# Tuning an antibody against rat alpha-1B-glycoprotein

The target is an Ig-like V-type domain of rat alpha-1B-glycoprotein: EPLPPPSAHADPVSWITPGGLPVYIMCRVAMRGVTYLLRKEGVDGTQKPDVQHKGTAGFLIYKPGNYSCSYLTHAGGKPSEPSAIVTIKMSAT

The binder starts as this antibody Fv: VH: QVQLVQSGAEVKKPGSSVKVSCKASGGFSAYEFMHWVRQAPGQGLEYLGYITPVFGETNYNEKFKGRVTITADKSTSTAYMELSSLRSEDTAVYYCAREDGETGEPGIAYWGQGTMVTVSS VL: DVVMTQSPLSLPVTLGQPASISCRSSQSVLLIPGMTLLYWFQQRPGQSPRRLIYKVSNRASGVPDRFSGSGSGTDFTLKISRVEAEDVGVYYCMQDRHDPITFGQGTKLEIK

Modelled complex:
């Protein structure tokens, strides 16, 4: 009955470097038309995707922390189980 | 290694339908996209559409104007592509192809052996 | 639909020499920086296609390192540093950024 969790990973890397390439968390389930939501541990609310194509959504990440994503289907109701935690770190210069 | 095994060659008359099967070893996951692509003799690759076997969502290339139907049976780990109102120009090898369901990497990764469908009067 | 234009369509190459195949898309196939949904497939005579390169420059498992991909924007290239007899076949680029998935026309590589 519960929706399966999406897969999640950081792209291109799991750390933010000042002046470096932007870091995204990419979330995926084999279903188009879902609403993906990203949650950071210890923060109320969710972030919406910056890009989405088919079953893949990307979230631009500005701050280090532990993140997970979930999705809502068109039918609405209860969100999916959350993804595994993706940890984003700040790179030491 | 993922294997996709397709049903055997078919000879069909114009106006009829054909249904090609594709069995995926290891079953279907919630991250699976199963694609169908065809290749007319001596020609390039032409995309037909996909299904997400666990969720049953489909997306079809509009060029086929509702003639293509893609389905999946989770209990047998088999996807199907049916093409109706066959014409001689539908003569082609039909391939199923899947994405890498283990990594979730987008894009076609593995191809079936192909099924020759010949449409002749 | 996104049009994928390959050149050349026929590529005779001397054994041991390099080969280069161009693919141009009619619009960008970028999803995010570092993720451009552009793929290369090889189809040997009588066989199914097999994936060579995913996301512009990543070699699929089991693909020899003489194959490399590059490009950005709408212009992409597959290179074979030293063509071997087993490389004979047709090469296709593909985009998966926009529905429907579209392929280039194919480039037939032959040993001359």

The prefixes H: and L: mark the antibody's heavy and light chains, and unprefixed residues belong to the target. Numbering runs sequentially along each chain and follows no antibody scheme. All structures and binding effects here are computed, not measured.

The heavy chain meets the target's loops around Pro4 to Pro6 and Val29 to Arg32, along with the basic side chains of Arg28 and Lys54. The light chain reaches His53 and Lys54 and covers a patch of strands where Tyr24, Met26 and Val51 lie near the acidic Asp11.

## H:tyrosine 31 to arginine and L:aspartate 99 to glutamine

H:Tyr31, in CDR-H1, hydrogen-bonds to the Pro5 backbone and rests against Pro6 and Ser7. L:Asp99, in CDR-L3, forms a salt bridge with Arg32. What happens when both change?

Predicted binding stays about level, so the starting design stands. The arginine keeps only the Ser7 contact and the glutamine just grazes Lys54. New contacts elsewhere, including a hydrogen bond from the H:Thr58 backbone to Arg32, may offset the losses.

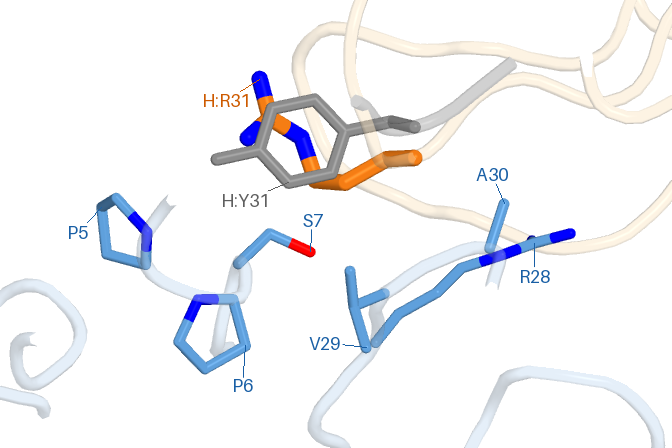
H:tyrosine 31 to arginine near Pro5, Pro6 and Ser7, with the old side chain gray, the new one orange and target residues blue. Throughout, dashed lines are the polar contacts of just the one model drawn; the text goes by what most predictions agree on, which may be fewer bonds.

## H:glutamate 32 to aspartate

H:Glu32, in CDR-H1, only brushes Ala30. Does a shorter acid matter?

The modelled interaction hardly moves, and the change is dropped. Aspartate has the same charge and the same faint contact, which probably explains the tie.

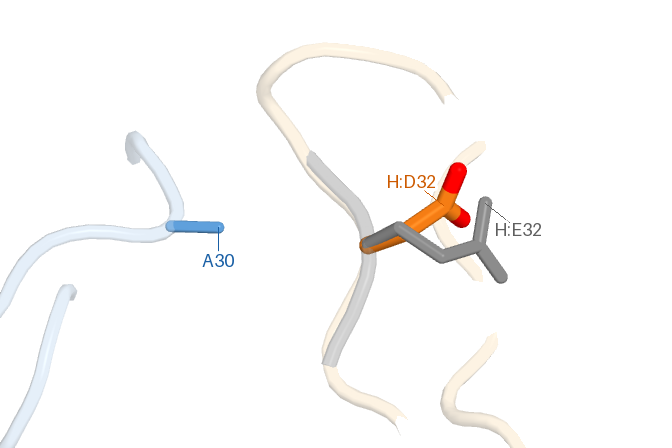
H:glutamate 32 to aspartate beside Ala30.

## H:glutamate 57 to glutamine and L:methionine 35 to tyrosine

H:Glu57, in CDR-H2, lies against Met31 and hydrogen-bonds to the Arg32 backbone, while L:Met35, in CDR-L1, touches Met26. How do an amide and an aromatic ring compare?

This candidate is predicted to strengthen binding and becomes the best design so far. Glutamine keeps the old contacts and also leans on Arg32, while tyrosine spans Met26 and Asp11. Arg32 gains a hydrogen bond with the H:Thr58 backbone but loses its salt bridge to L:Asp99. Broader packing may be the reason, though neither change can be credited alone.

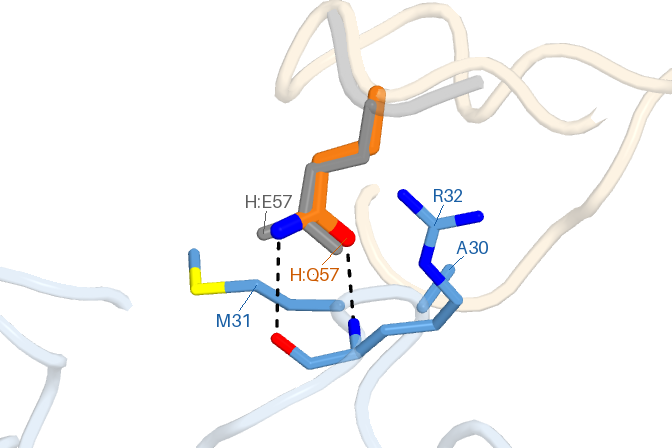
H:glutamate 57 to glutamine beside Ala30, Met31 and Arg32.

## H:phenylalanine 33 to arginine

H:Phe33, in CDR-H1, nestles against Arg28, Ala30 and Lys54. What does a positive charge do here?

Predicted binding is about the same, and phenylalanine stays. The arginine sits near the like charges of Arg28 and Lys54. Gains elsewhere, such as a salt bridge from L:Lys55 to Asp11, may balance that repulsion.

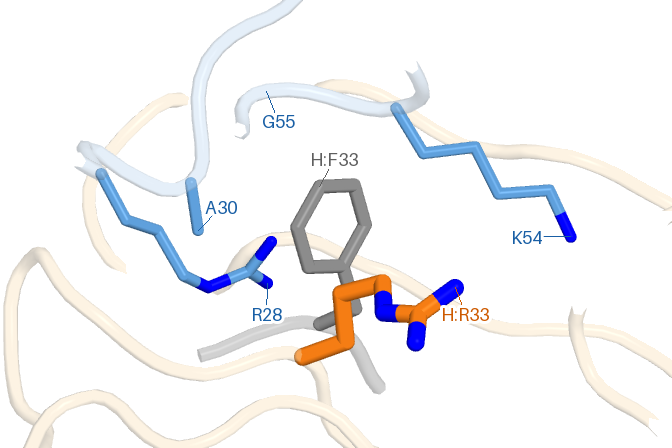
H:phenylalanine 33 to arginine among Arg28, Ala30 and Lys54.

## H:glutamate 32 to tyrosine

H:Glu32 still makes only glancing contact with Ala30. What if it becomes a neutral aromatic?

The modelled interaction gets stronger, and tyrosine is carried forward. It too scarcely reaches Ala30, so direct contacts don't explain the gain. Elsewhere, L:Asp99 pairs with Lys54, while H:Tyr31 leaves Ser7 and the H:Gly104 backbone loses its hydrogen bond to Arg28. The effect may be indirect, through how the loops settle.

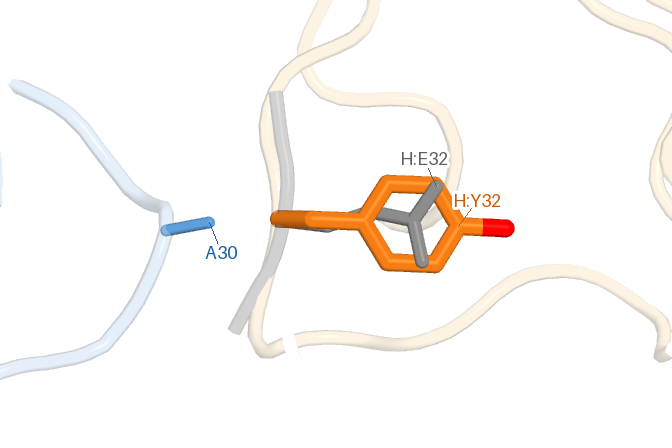
H:glutamate 32 to tyrosine beside Ala30.

## H:tyrosine 31 to phenylalanine and H:phenylalanine 33 to leucine

H:Tyr31 hydrogen-bonds to the Pro5 backbone and touches Pro6, and H:Phe33 contacts Arg28, Ala30 and Lys54. What follows from removing the first one's hydroxyl and the second one's ring?

The pair is predicted to weaken binding and is set aside. H:Phe31 loses the Pro5 hydrogen bond, although it touches Pro5, Pro6 and Val29 and its backbone bonds to Arg28. Leucine hardly reaches the old ring's partners. Either loss could be responsible.

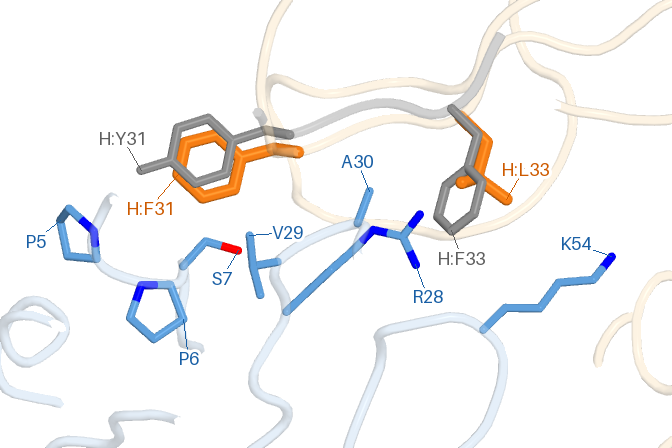
H:tyrosine 31 to phenylalanine and H:phenylalanine 33 to leucine near Pro5, Pro6, Arg28 and Lys54.

## H:phenylalanine 33 to methionine

How does a flexible side chain fare where H:Phe33 meets Arg28, Ala30 and Lys54?

The modelled interaction is essentially unchanged, so the ring remains. Methionine gives up Arg28 but holds Ala30 and Lys54, suggesting that a nonpolar side chain with enough reach can do the job.

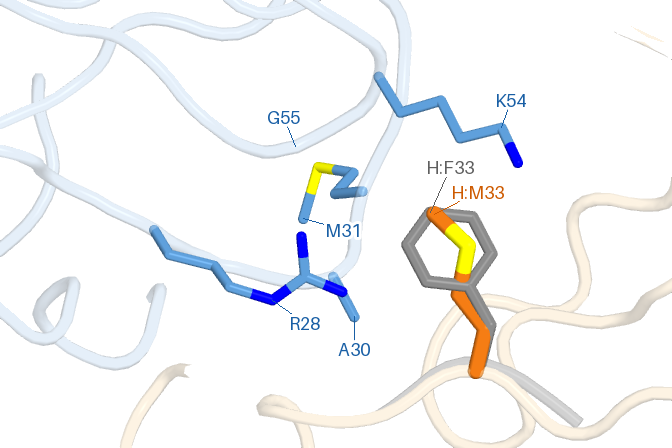
H:phenylalanine 33 to methionine among Arg28, Ala30 and Lys54.

## H:phenylalanine 33 to arginine, beside H:Tyr32

H:Phe33 has the same partners, Arg28, Ala30 and Lys54, but its neighbour is now tyrosine. How does arginine do in this setting?

Here it is predicted to weaken binding and is not kept. It touches Lys54 but again faces like charges there and at Arg28, and H:Thr52 loses contact with Ala30. Perhaps the former H:Glu32 softened the added charge. A change's effect can depend on its neighbours.

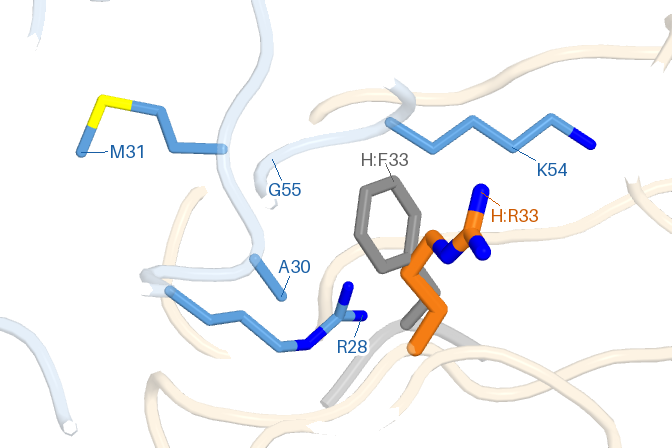
H:phenylalanine 33 to arginine near Arg28, Ala30, Met31 and Lys54.

## L:aspartate 99 to glycine

L:Asp99 now forms a salt bridge with Lys54. What happens without its side chain?

Predicted binding holds steady, and aspartate is retained. Glycine makes no lasting contact, so the bridge seems dispensable, possibly because L:Asp96 also pairs with Lys54.

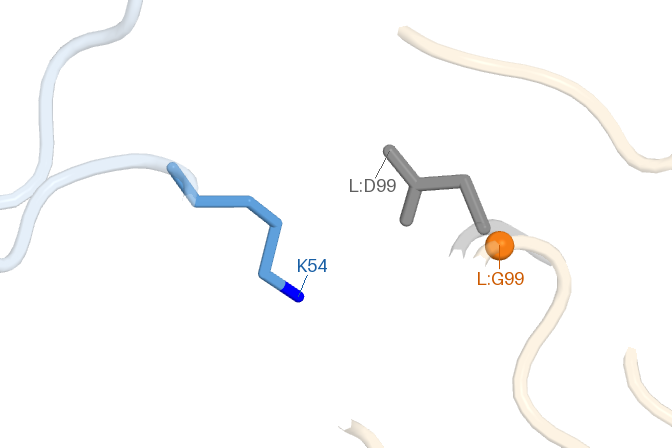
L:aspartate 99 to glycine beside Lys54.

## L:isoleucine 32 to arginine

L:Ile32, in CDR-L1, sits on Tyr24, Met26 and Val51. How does a long, basic residue compare?

The modelled interaction gets stronger, making this the best design so far. L:Arg32 lets go of Met26, keeps Tyr24 and Val51, and forms a salt bridge with Asp11. Its hydrocarbon stem probably suits the nonpolar patch while its tip satisfies the acid, even though the acidic H:Glu105 now lies near Asp11 too.

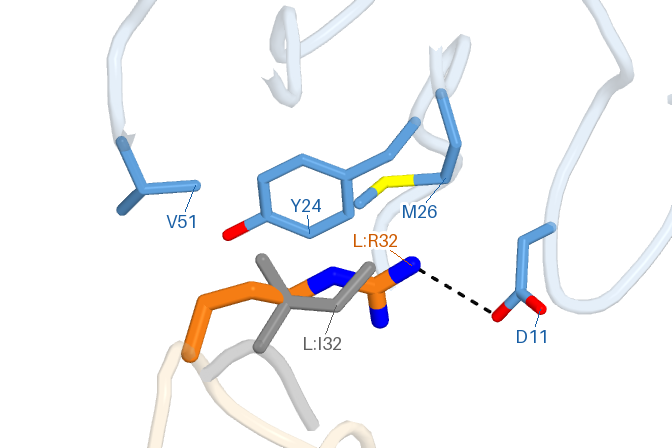
L:isoleucine 32 to arginine among Asp11, Tyr24, Met26 and Val51.

## H:glutamine 57 to tryptophan and H:threonine 58 to tyrosine

H:Gln57 lies against the target's Met31 and Arg32 and hydrogen-bonds to the latter's backbone. H:Thr58 bonds to Arg32 through its own backbone. What do large aromatics do in this part of CDR-H2?

They are predicted to weaken binding sharply, and both are discarded. Tryptophan only skims Met31 and Arg32, tyrosine has no stable contact, and the hydrogen bonds vanish. The rings may keep the loop from lying close, though their separate shares are unknown.

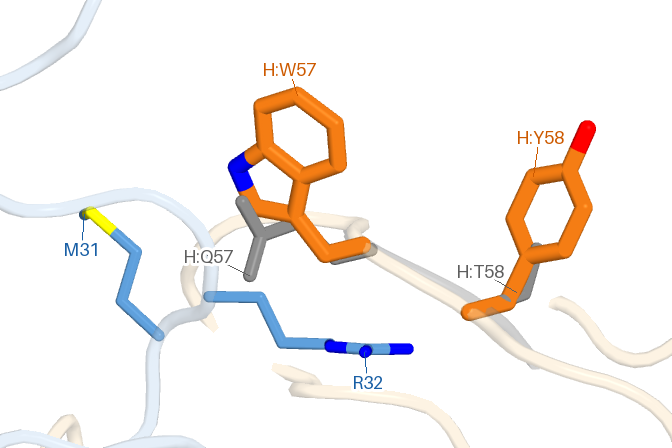
H:glutamine 57 to tryptophan and H:threonine 58 to tyrosine beside Met31 and Arg32.

## H:glutamine 57 to tyrosine

What if only H:Gln57, with its hold on Met31 and Arg32, becomes aromatic?

The modelled interaction gets weaker, so glutamine stays. Tyrosine touches Met31 but neither packs against Arg32 nor bonds to its backbone, and H:Phe33 slips off Arg28. Glutamate and glutamine both make that bond, which suggests the site prefers a slim, polar side chain.

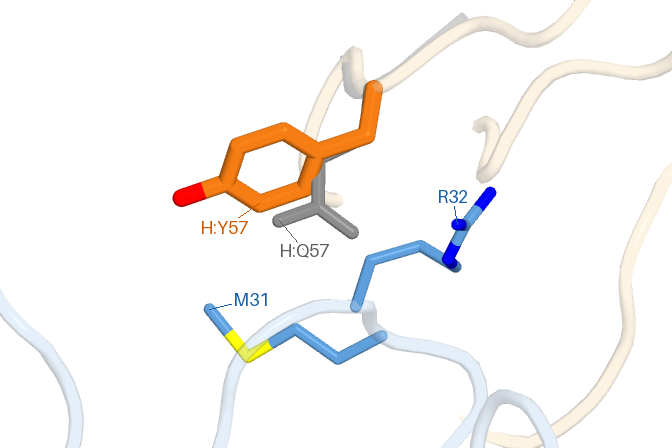
H:glutamine 57 to tyrosine beside Met31 and Arg32.

## L:arginine 32 to tryptophan

L:Arg32 pairs with Asp11 and rests on Tyr24 and Val51. What does a broad, neutral ring do in its place?

Predicted binding is comparable, and arginine keeps its place. Tryptophan hydrogen-bonds to Asp11 and spreads across Tyr24, Met26, Val51 and Thr56 to Gly58. Wider packing and a hydrogen bond apparently can stand in for the salt bridge.

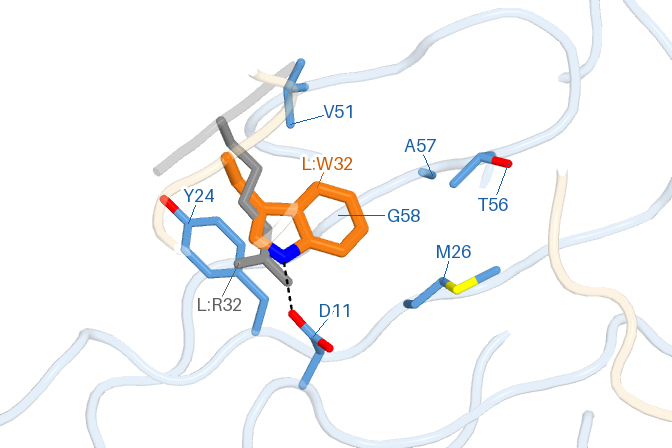
L:arginine 32 to tryptophan among Asp11, Tyr24, Met26, Val51 and Thr56.

## H:threonine 52 to valine

H:Thr52, in CDR-H2, touches Ala30. Does swapping its hydroxyl for a methyl make a difference?

The swap is predicted to weaken binding and is left behind. Valine still touches Ala30, while H:Phe33 loses Arg28. The local contacts offer little explanation, but the hydroxyl, which bonds to the Ala30 backbone in the starting design, may help position the loop.

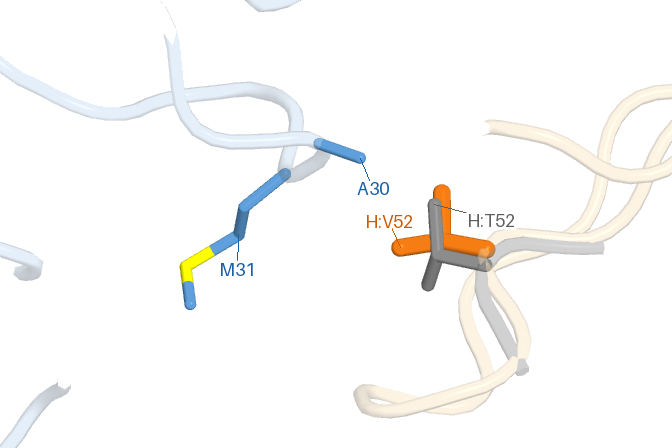
H:threonine 52 to valine beside Ala30 and Met31.

## L:arginine 32 to glutamate

What comes of reversing the charge of L:Arg32, the partner of Asp11, Tyr24 and Val51?

The modelled interaction gets much weaker, and arginine remains. Glutamate still contacts Tyr24 and Val51, but the salt bridge is gone. Since the packing survives, the likely cause is an acid where Asp11 had a complementary partner.

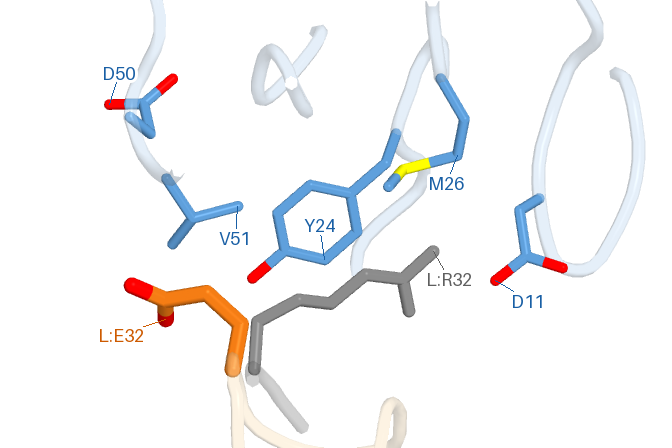
L:arginine 32 to glutamate near Asp11, Tyr24, Asp50 and Val51.

## H:asparagine 59 to serine

H:Asn59, in CDR-H2, just reaches the target's Arg32. Does a smaller polar residue alter anything?

Predicted binding barely shifts, and asparagine stays. Serine's contact is equally faint, as expected at an interface's edge, although H:Tyr50 stops packing against Arg32.

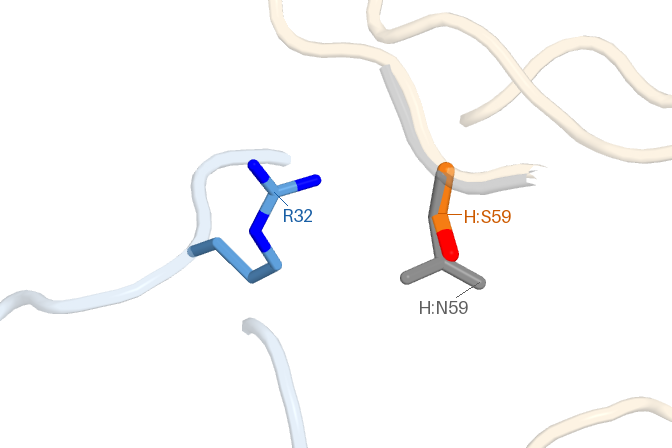
H:asparagine 59 to serine beside Arg32.

## The resulting design

The best design overall is the candidate that introduces L:isoleucine 32 to arginine. It also carries H:glutamate 57 to glutamine, L:methionine 35 to tyrosine and H:glutamate 32 to tyrosine. Its modelled interaction is much stronger than the starting design's, and the interface is predicted with confidence.

Its sequence is: VH: QVQLVQSGAEVKKPGSSVKVSCKASGGFSAYYFMHWVRQAPGQGLEYLGYITPVFGQTNYNEKFKGRVTITADKSTSTAYMELSSLRSEDTAVYYCAREDGETGEPGIAYWGQGTMVTVSS VL: DVVMTQSPLSLPVTLGQPASISCRSSQSVLLRPGYTLLYWFQQRPGQSPRRLIYKVSNRASGVPDRFSGSGSGTDFTLKISRVEAEDVGVYYCMQDRHDPITFGQGTKLEIK

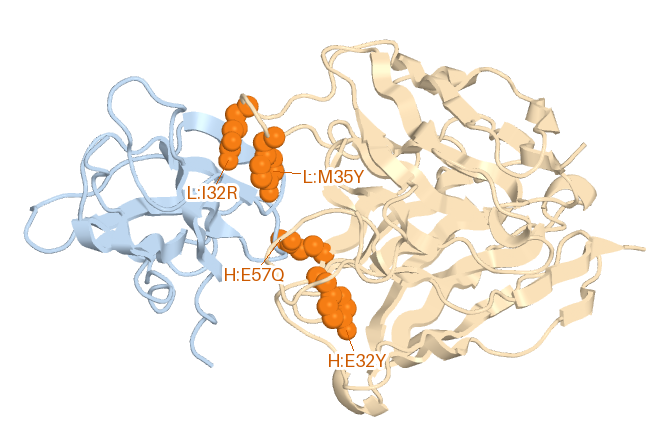
The final complex, with the target pale blue, the binder pale orange and the changed side chains as orange spheres.

## What this target wants from a binder

On the light chain, the predictions favor a residue at L:32 that covers Tyr24 and Val51 while offering Asp11 a positive charge or hydrogen bond, as arginine and tryptophan do. L:Lys55 also pairs with Asp11, and L:Tyr35 spans Asp11 and Met26, though its benefit is seen only together with H:Gln57.

On the heavy chain, they favor phenylalanine or methionine at H:33, threonine at H:52 and a slim, polar residue at H:57 that reaches the Arg32 backbone. Tyrosine is preferred at H:32, for unclear reasons. H:Phe55 against Val29 to Met31, H:Glu99 with Arg28 and L:Asp96 with Lys54 also line the modelled interface, but their importance is untested.

The predictions argue against an acid at L:32, bulky aromatics at H:57, valine at H:52 and, at least beside H:Tyr32, arginine at H:33. L:99 and H:59 appear more forgiving.